Biochemist: What is the target, and where does the binder sit on it?

Structural biologist: It is a Clostridium restriction endonuclease, possibly just one domain. The site combines hydrophobic side chains from helices and strands with several loops and charged residues.

Biochemist: The target sequence is: MYKSITTYSGGGKIANIIETGGLALPFENTIYLQSVRVAGMKYYVKDGFILLEGDKIKLKREPDNVYDKYAIELFTAKGEKIGYIPAKTNKIFARLMDGGKMLTAEVRTVDYYFEKLQEVWIRIFLNDL

The starting design, an 88-residue minibinder, is: DSYHDFNVLRILVIVLIATVTKLVAKKYGITDPKEIAQIGRNIIDKYADVEVTLENFIDVAKEMQKHYGVDISDFIDIAEEVLKDVLQ

The two are predicted to dock like this:
């Protein structure tokens, strides 16, 4: 189905790609890759659940997920599941993790409607260099 | 989908540069973070004007491997799998 990358076939200069990524290489042991919105939160977080910007988020591969073999679960440092990396964007992260790369995350933004957590964005980092 | 493909390429380029930088530092016994950062900057500067695409990414990675004399074959394997998913 997806047979061409025609919109990106012109590529880009490495300098521009690195600058667009927003982080100077190198190098801390922690390299920012991408921010994503947490998917499926409504199935895992209850009313009154509190999440703060900067909170550490653990990534866990779920290769036996019957809906998506690239699934990556997201947990708070306390082990509370908050959802998944969106299926639309999870393949590269799953491939990196399956290849032995260490990925970490932290909460970037949280939005509440009254006391109900509505939307969470996390920053994903590469740590295993 | 062009946004997704750009993000995949961007992540691959970031990981490539990071991987080569760390292996070059290891090859020469360099552990000072400021020196490692300078290695990374030198690699970016050398390749700054190279046009990279999803189609030529592996060739670029192999050229860096050859030029710096480091073994990034594990990363190349990951990148090939990622690119196979995107280019299907």
């Amino acid at each position: 189905m997806y047979k061409s990358i025609t919109t990106y076939s012109g590529g880009g200069k490495i300098a521009n790609i690195i600058e667009t990524g927003g982080l100077a290489l190198p190098f801390e042991n922690t390299i920012y890759l991408q921010s994503v919105r947490v998917a499926g939160m409504k199935y895992y977080v209850k009313d009154g659940f509190i999440l703060l910007e900067g909170d550490k988020i653990k990534l866990k591969r779920e290769p036996d997920n019957v809906y998506d073999k690239y699934a990556i679960e997201l947990f708070t440092a306390k082990g509370e599941k908050i959802g998944y990396i969106p299926a639309k964007t999870n393949k590269i992260f799953a491939r990196l993790m399956d290849g032995g790369k260490m990925l970490t995350a932290e909460v970037r933004t949280v939005d509440y409607y009254f006391e109900k957590l509505q939307e969470v964005w996390i920053r994903i980092f590469l740590n295993d260099l | 989908d062009s946004y997704h493909d750009f993000n995949v390429l961007r992540i691959l380029v970031i990981v490539l540069i990071a991987t080569v930088t760390k292996l070059v530092a290891k090859k020469y016994g360099i552990t000072d973070p400021k020196e490692i950062a300078q290695i990374g900057r030198n690699i970016i500067d050398k390749y700054a004007d190279v046009e990279v695409t999803l189609e030529n990414f592996i060739d670029v990675a192999k050229e860096m491997q050859k030029h710096y004399g480091v073994d990034i074959s594990d990363f190349i394997d990951i990148a090939e799998e990622v690119l196979k998913d995107v280019l299907q």

Structural biologist: All the structures and changes in binding here are computed, not measured.

Biochemist: With that design as the baseline, does the binder mutant Ile11→Arg gain or lose affinity?

Structural biologist: It loses a great deal of predicted affinity. Ile11, in helix 1, nestles against the target's Leu33, Gln34, Ile92 and Phe93. Arginine cannot be placed reliably, so its contacts are unknown, but a charge probably suits this largely hydrophobic patch poorly.

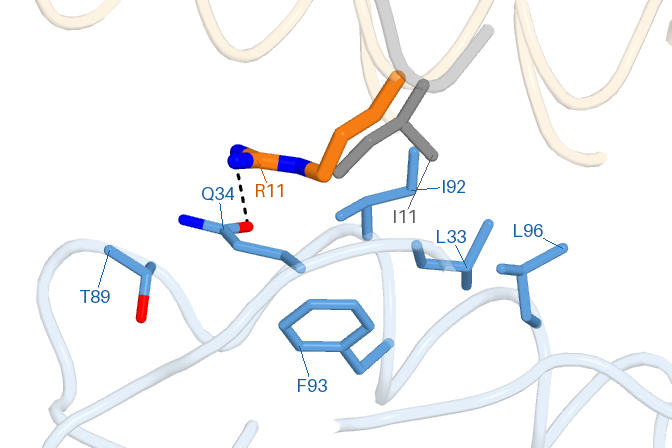
Ile11→Arg near target Leu33, Gln34, Ile92 and Phe93, with the old side chain gray, the new one orange and target residues blue. Here and below, any dashes link polar atoms that lie close in one sampled model; the text follows the consensus of the predictions, so the two can differ.

Biochemist: Imagine the baseline with only Arg10→Lys + Ile78→Val. How would its affinity compare?

Structural biologist: Predicted affinity is comparable, so the baseline stays. In helix 1, Lys10 keeps arginine's contact with target Ile17 and adds Gly21, but loses the hydrogen bond to the target's Leu33 backbone. In helix 4, Val78 retains target Arg95 and Leu96 but releases Gly99. The swaps could each be neutral, or could cancel.

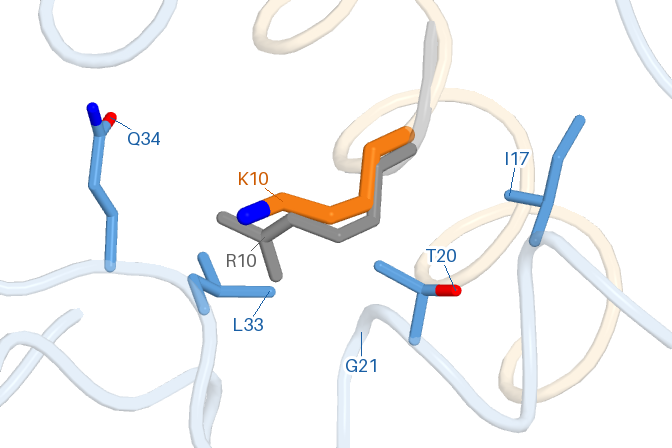
Arg10→Lys beside target Ile17, Gly21 and Leu33.

Biochemist: With Val50→Trp, is binding tightened or loosened?

Structural biologist: Seemingly neither, in the prediction, so valine stays. This binder loop residue loses its packing against target Ile14 but keeps their backbone hydrogen bond, which may matter more than the side chain.

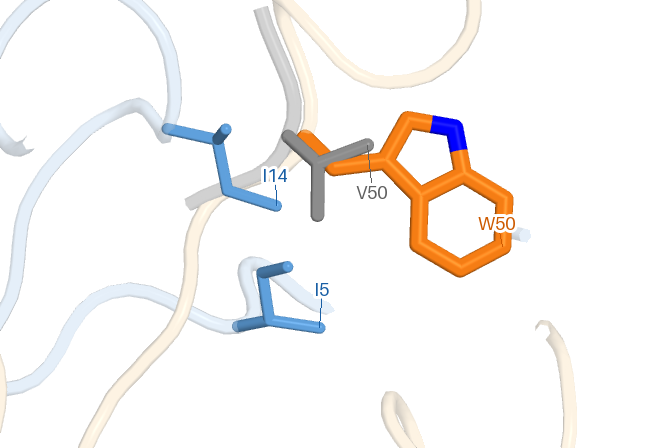
Val50→Trp with target Ile5 and Ile14.

Biochemist: Does Asp74→Asn leave the target bound more firmly?

Structural biologist: Yes, it is predicted to bind more firmly, and becomes the baseline. Asp74, in helix 4, has no lasting target contact, while asparagine grazes target Gly99 and Lys101. Elsewhere, binder Asn7 gains a hydrogen bond to target Gln34. A neutral amide may sit more easily at this edge, though such light contacts hardly explain the gain.

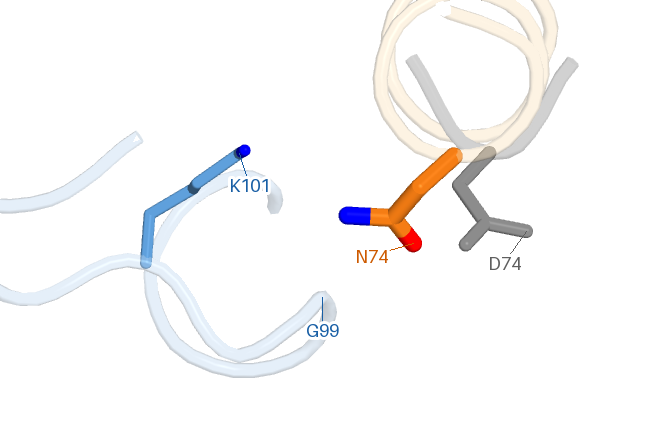
Asp74→Asn near target Gly99 and Lys101.

Biochemist: Is it a worse binder after Ile78→Val alone?

Structural biologist: No, it is expected to bind better, and the swap joins Asn74 in the baseline. Valine keeps target Arg95 and Leu96 while giving up Gly99 and Lys101. Binder Val8, Ile14 and Lys22 gain contacts with target Ile92, Leu33 and Asp128, respectively, so a smaller side chain may let helix 1 settle closer. The earlier mutant with Val78 also had Lys10 and Asp74, either of which might have masked the benefit.

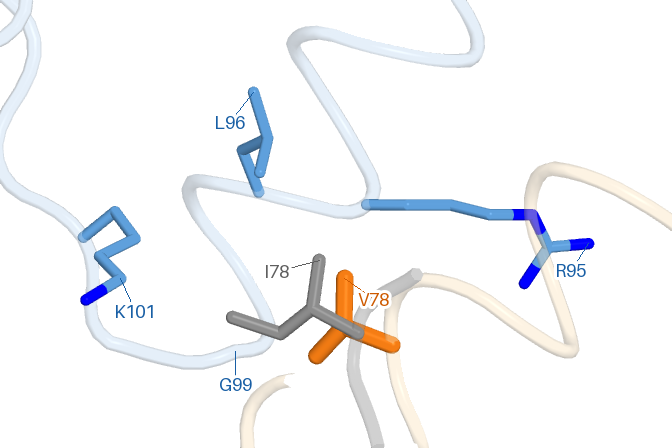
Ile78→Val with target Arg95, Leu96, Gly99 and Lys101.

Biochemist: Does Ala48→Asp + Glu51→Asn gain or lose affinity against that baseline?

Structural biologist: It loses predicted affinity. In the binder loop, Asp48 trades backbone hydrogen bonds with target Ile14 and Ala15 for a salt bridge to Lys13. Asn51 bonds to the target's Gly12 backbone instead of lying against Gly12 and Lys13. Binder Val50 also loses its backbone bond to target Ile14. Disrupted backbone pairing is a plausible cause, but neither swap can be singled out.

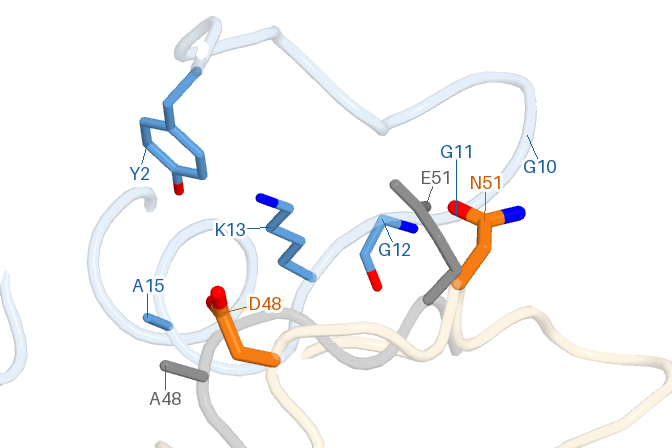
Ala48→Asp + Glu51→Asn beside target Gly12, Lys13 and Ala15.

Biochemist: Suppose the only difference is Val8→Arg. How does affinity compare?

Structural biologist: It is computed to be lower than the baseline's. Val8, in helix 1, rests against target Ile92, which arginine only brushes. Binder Asp85 also loses its contacts with target Lys91 and Arg95, including the Arg95 salt bridge. Another positive charge may disturb that basic neighborhood.

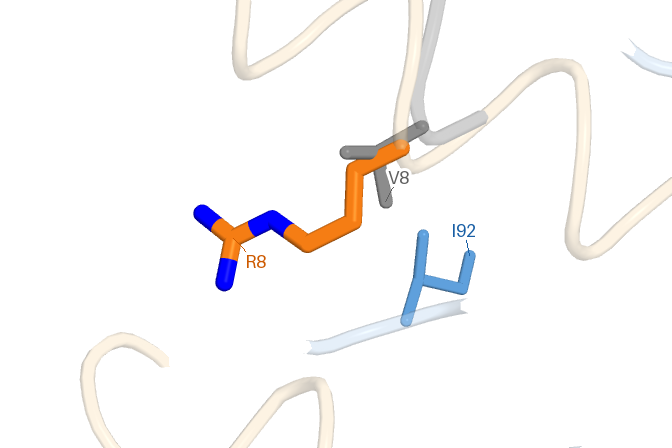
Val8→Arg next to target Ile92.

Biochemist: Does Arg10→Gln + Val15→Ile tighten or loosen binding?

Structural biologist: It loosens it greatly, by the look of the prediction. Gln10 touches target Ile17 and Gly21 but lacks the bond to Leu33's backbone. Ile15, also in helix 1, adds target Leu33 to its Leu96 and Leu126 contacts, while binder Ile14 loses Leu33. Lys10 lacked the same bond without an overall penalty, so lost charge or crowding at position 15 may contribute.

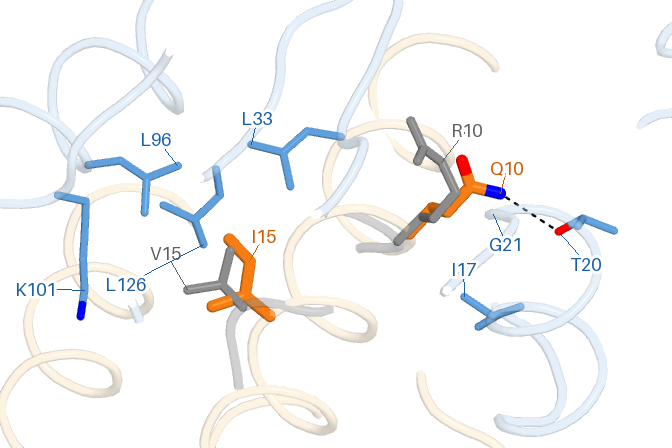
Arg10→Gln + Val15→Ile with target Ile17, Leu33, Leu96 and Leu126.

Biochemist: Is the target held more firmly with Asp49→Glu?

Structural biologist: No, about as firmly in the model, so the baseline stands. Either acid in this binder loop forms a salt bridge with target Lys13. The longer glutamate also lies against that lysine, with no evident benefit.

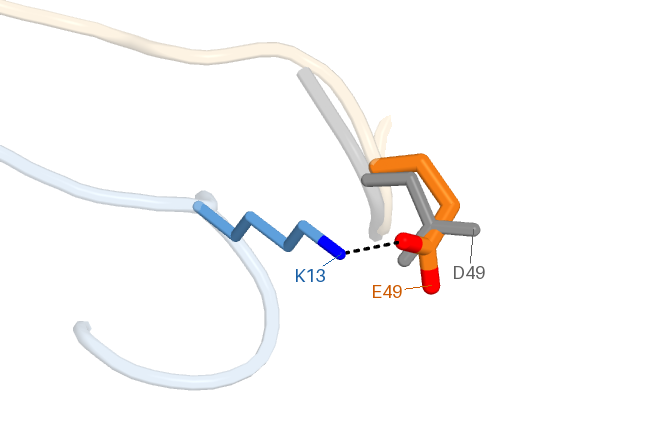
Asp49→Glu beside target Lys13.

Biochemist: Does Ile17→Phe + Lys22→Leu make a worse binder?

Structural biologist: Yes, it is predicted to bind worse. Both lie in helix 1. Binder residue 17 shifts from target Phe27 to Ile14 and Ile18, while binder Val13 and Ala48 lose contacts with target Ile14. Leu22 still touches target Asp128 and Leu129, but offers the acid no positive charge. The ring may displace its neighbors, or the charge may be missed.

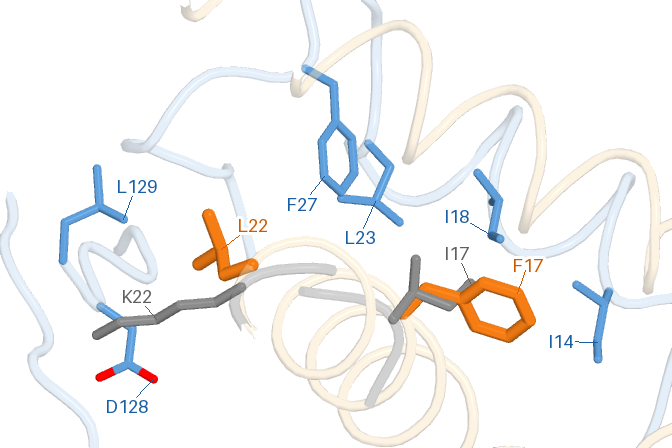
Ile17→Phe + Lys22→Leu with target Ile14, Ile18, Phe27, Asp128 and Leu129.

Biochemist: Is affinity gained or lost with Ala37→Tyr?

Structural biologist: Lost, according to the prediction. Ala37, in helix 2, just reaches target Phe27, whereas tyrosine presses against Leu25 and Phe27. Binder Ala48, however, loses its backbone bond to target Ile14, so the added bulk may shift the binder's seating.

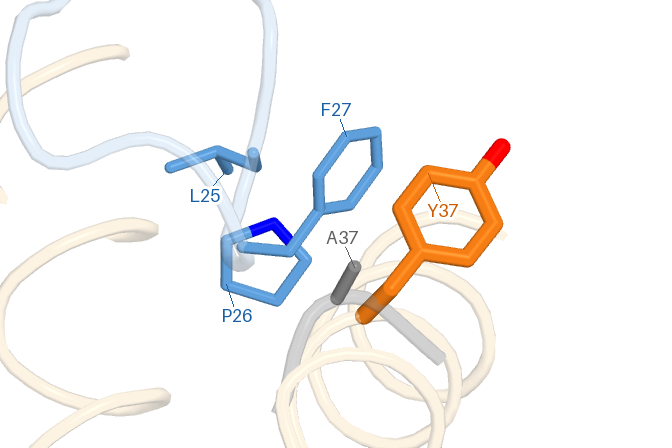
Ala37→Tyr near target Leu25, Pro26 and Phe27.

Biochemist: Picture the baseline with just Asp85→Lys. Where does its affinity fall?

Structural biologist: Its modelled affinity is far lower. Asp85, in helix 4, touches target Lys91 and forms a salt bridge with Arg95. Lysine removes that bridge and puts positive charge near target Lys69 and Lys91, so repulsion likely replaces attraction.

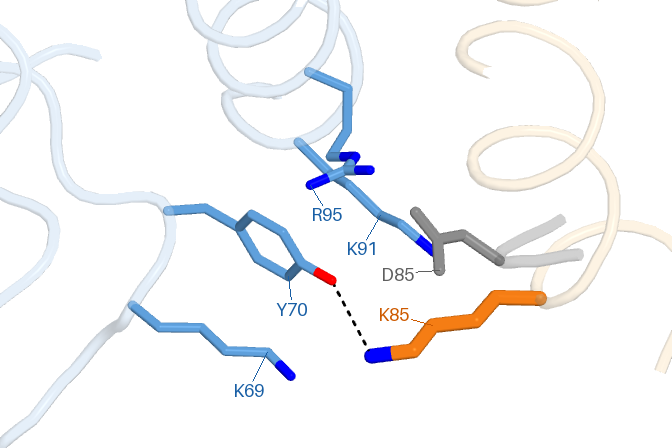
Asp85→Lys with target Lys69, Lys91 and Arg95.

Biochemist: With Ala18→Leu, is binding tighter or looser?

Structural biologist: Much looser, as modelled. Ala18, in helix 1, lightly touches target Phe27, Ile31, Leu126 and Asp128. Leucine packs against target Leu23, Phe27 and Ile31, but binder Val13 loses target Ile14, and binder Ile14 loses target Leu33. It may wedge the helix away.

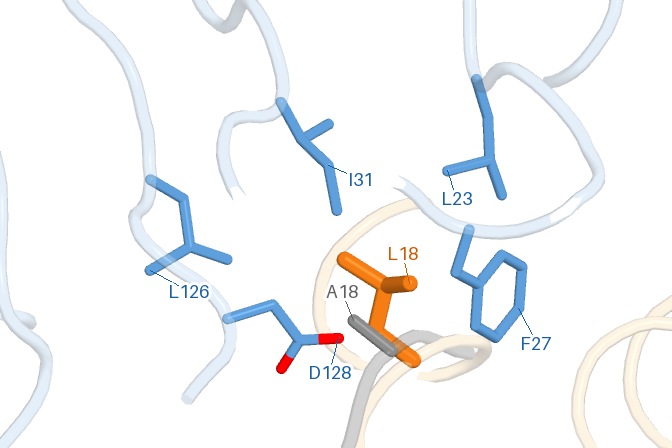
Ala18→Leu among target Leu23, Phe27, Ile31 and Leu126.

Biochemist: Does Phe6→Met + Ala18→Gly give a firmer hold?

Structural biologist: No, the predicted hold is far weaker. In helix 1, Phe6 leans on target Ile17, while methionine only skims Gly10, Gly11 and Ile17. Gly18 keeps faint contact with target Ile31 and Asp128. Lost aromatic packing and glycine's tendency to destabilize helices are both possible causes.

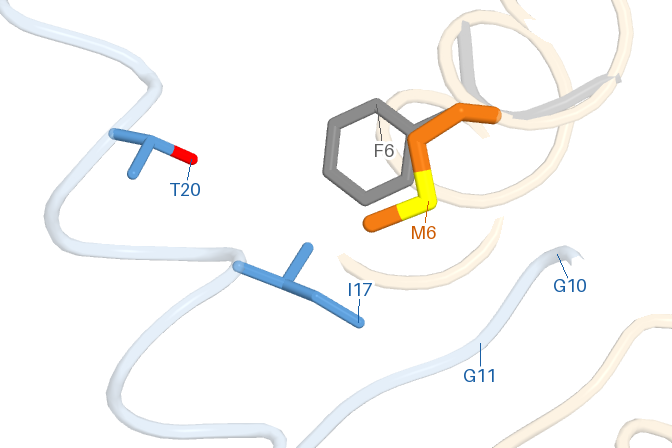
Phe6→Met near target Gly10, Gly11 and Ile17.

Biochemist: Is the Val24→Leu mutant a worse binder than the baseline?

Structural biologist: No, it is expected to bind about the same, and valine stays. Neither side chain at this helix 1 position makes a persistent contact with the target.

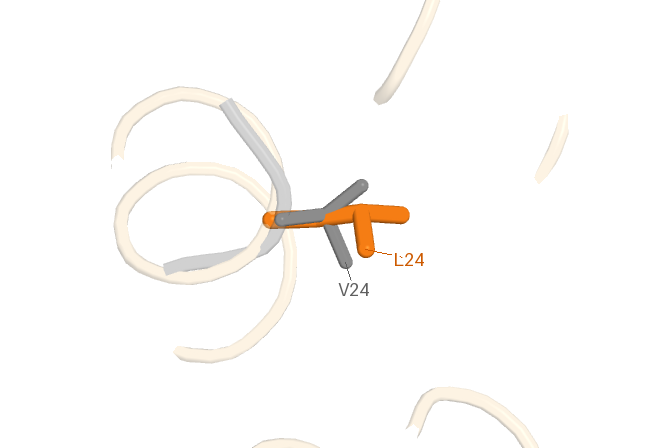
Val24→Leu, with no target residue close enough to be drawn.

Biochemist: Does Ala18→Val lose or gain affinity?

Structural biologist: It loses computed affinity. Valine turns alanine's light touch on target Ile31 and Leu126 into packing, but contacts elsewhere go, including binder Ile14 against target Leu33. As with leucine, the space seems too tight for a larger side chain.

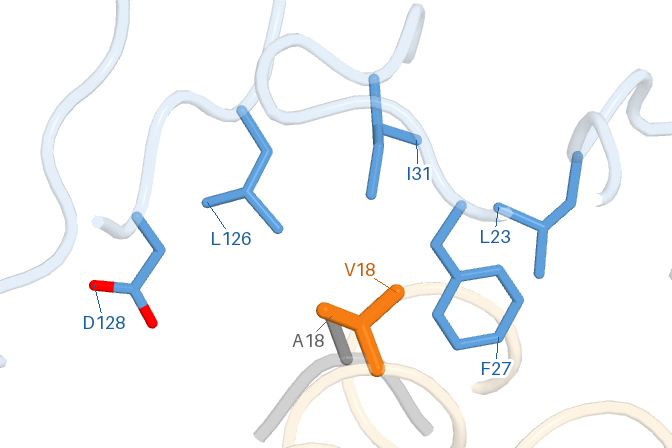
Ala18→Val among target Phe27, Ile31, Leu126 and Asp128.

Biochemist: How would a version differing only by Arg10→Gly + Ala37→Tyr compare?

Structural biologist: Its predicted affinity is much lower. Gly10 scarcely reaches target Ile17 and loses the Leu33 backbone bond. Tyr37 rests on target Leu25, and binder Ala48 again loses its bond to target Ile14. Tyrosine alone costs less, suggesting that glycine adds harm through lost contacts or a floppier helix.

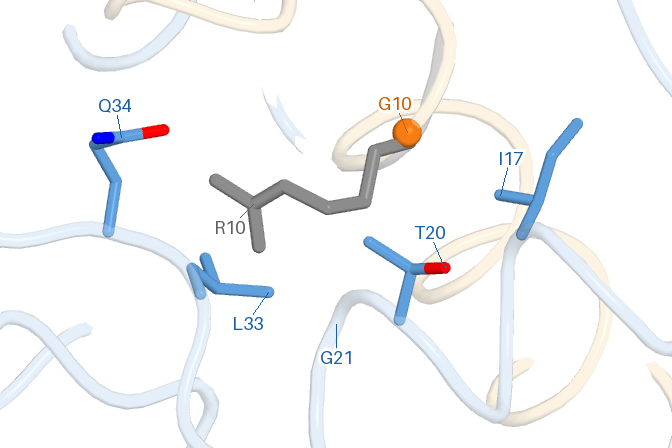
Arg10→Gly beside target Ile17, Leu33 and Gln34.

Biochemist: With Asp5→Lys + Glu81→Asp, is binding tightened or loosened?

Structural biologist: Tightened, the prediction suggests, and both swaps enter the baseline. Position 5, in helix 1, has no stable target contact either way. In helix 4, Asp81 keeps glutamate's salt bridge to target Arg95 and adds a salt bridge and a backbone hydrogen bond to Lys91. Binder Asp85 also pairs with that lysine. Better charge pairing may explain the gain, though a contribution from Lys5 cannot be excluded.

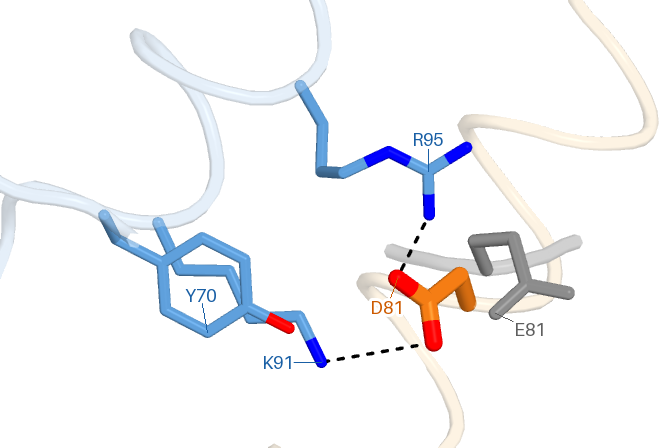
Glu81→Asp with target Tyr70, Lys91 and Arg95.

Biochemist: Which design comes out best overall?

Structural biologist: The one carrying Asp5→Lys + Asp74→Asn + Ile78→Val + Glu81→Asp. It is predicted to bind far better than the start, with a confidently modelled interface in which Asn74 hydrogen-bonds to the target's Gly99 backbone.

Its sequence is: DSYHKFNVLRILVIVLIATVTKLVAKKYGITDPKEIAQIGRNIIDKYADVEVTLENFIDVAKEMQKHYGVDISNFIDVAEDVLKDVLQ

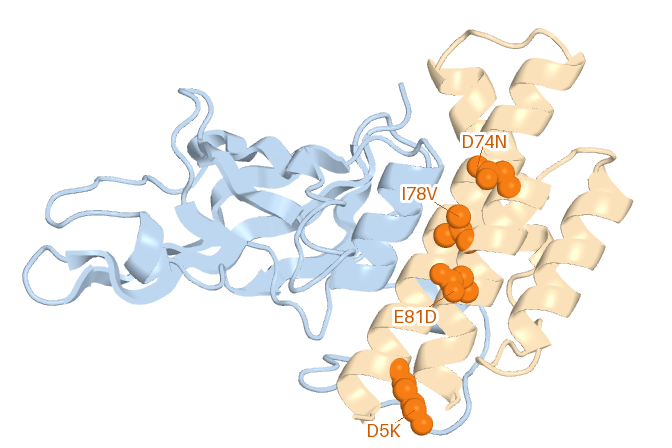
The whole final complex, with the target pale blue, the binder pale orange and side chains that differ from the start as orange spheres.

Biochemist: So what does this target want from a binder?

Structural biologist: The predictions favor a hydrophobic face on helix 1, with Ile11 against target Leu33, Ile92 and Phe93, and a small alanine at 18. They also support keeping binder Phe6 and Arg10 against target Ile17, though that evidence comes from combined swaps. The binder loop from 48 to 52 pairs with the backbone of target Gly12, Ile14 and Ala15, and seems worth preserving.

On helix 4, they favor asparagine at 74, a compact valine at 78, and acids at 81 and 85 facing target Lys91 and Arg95. They disfavor positive charge at binder positions 8, 11 and 85, and extra bulk at 18 or 37, where more local packing comes with lost contacts elsewhere.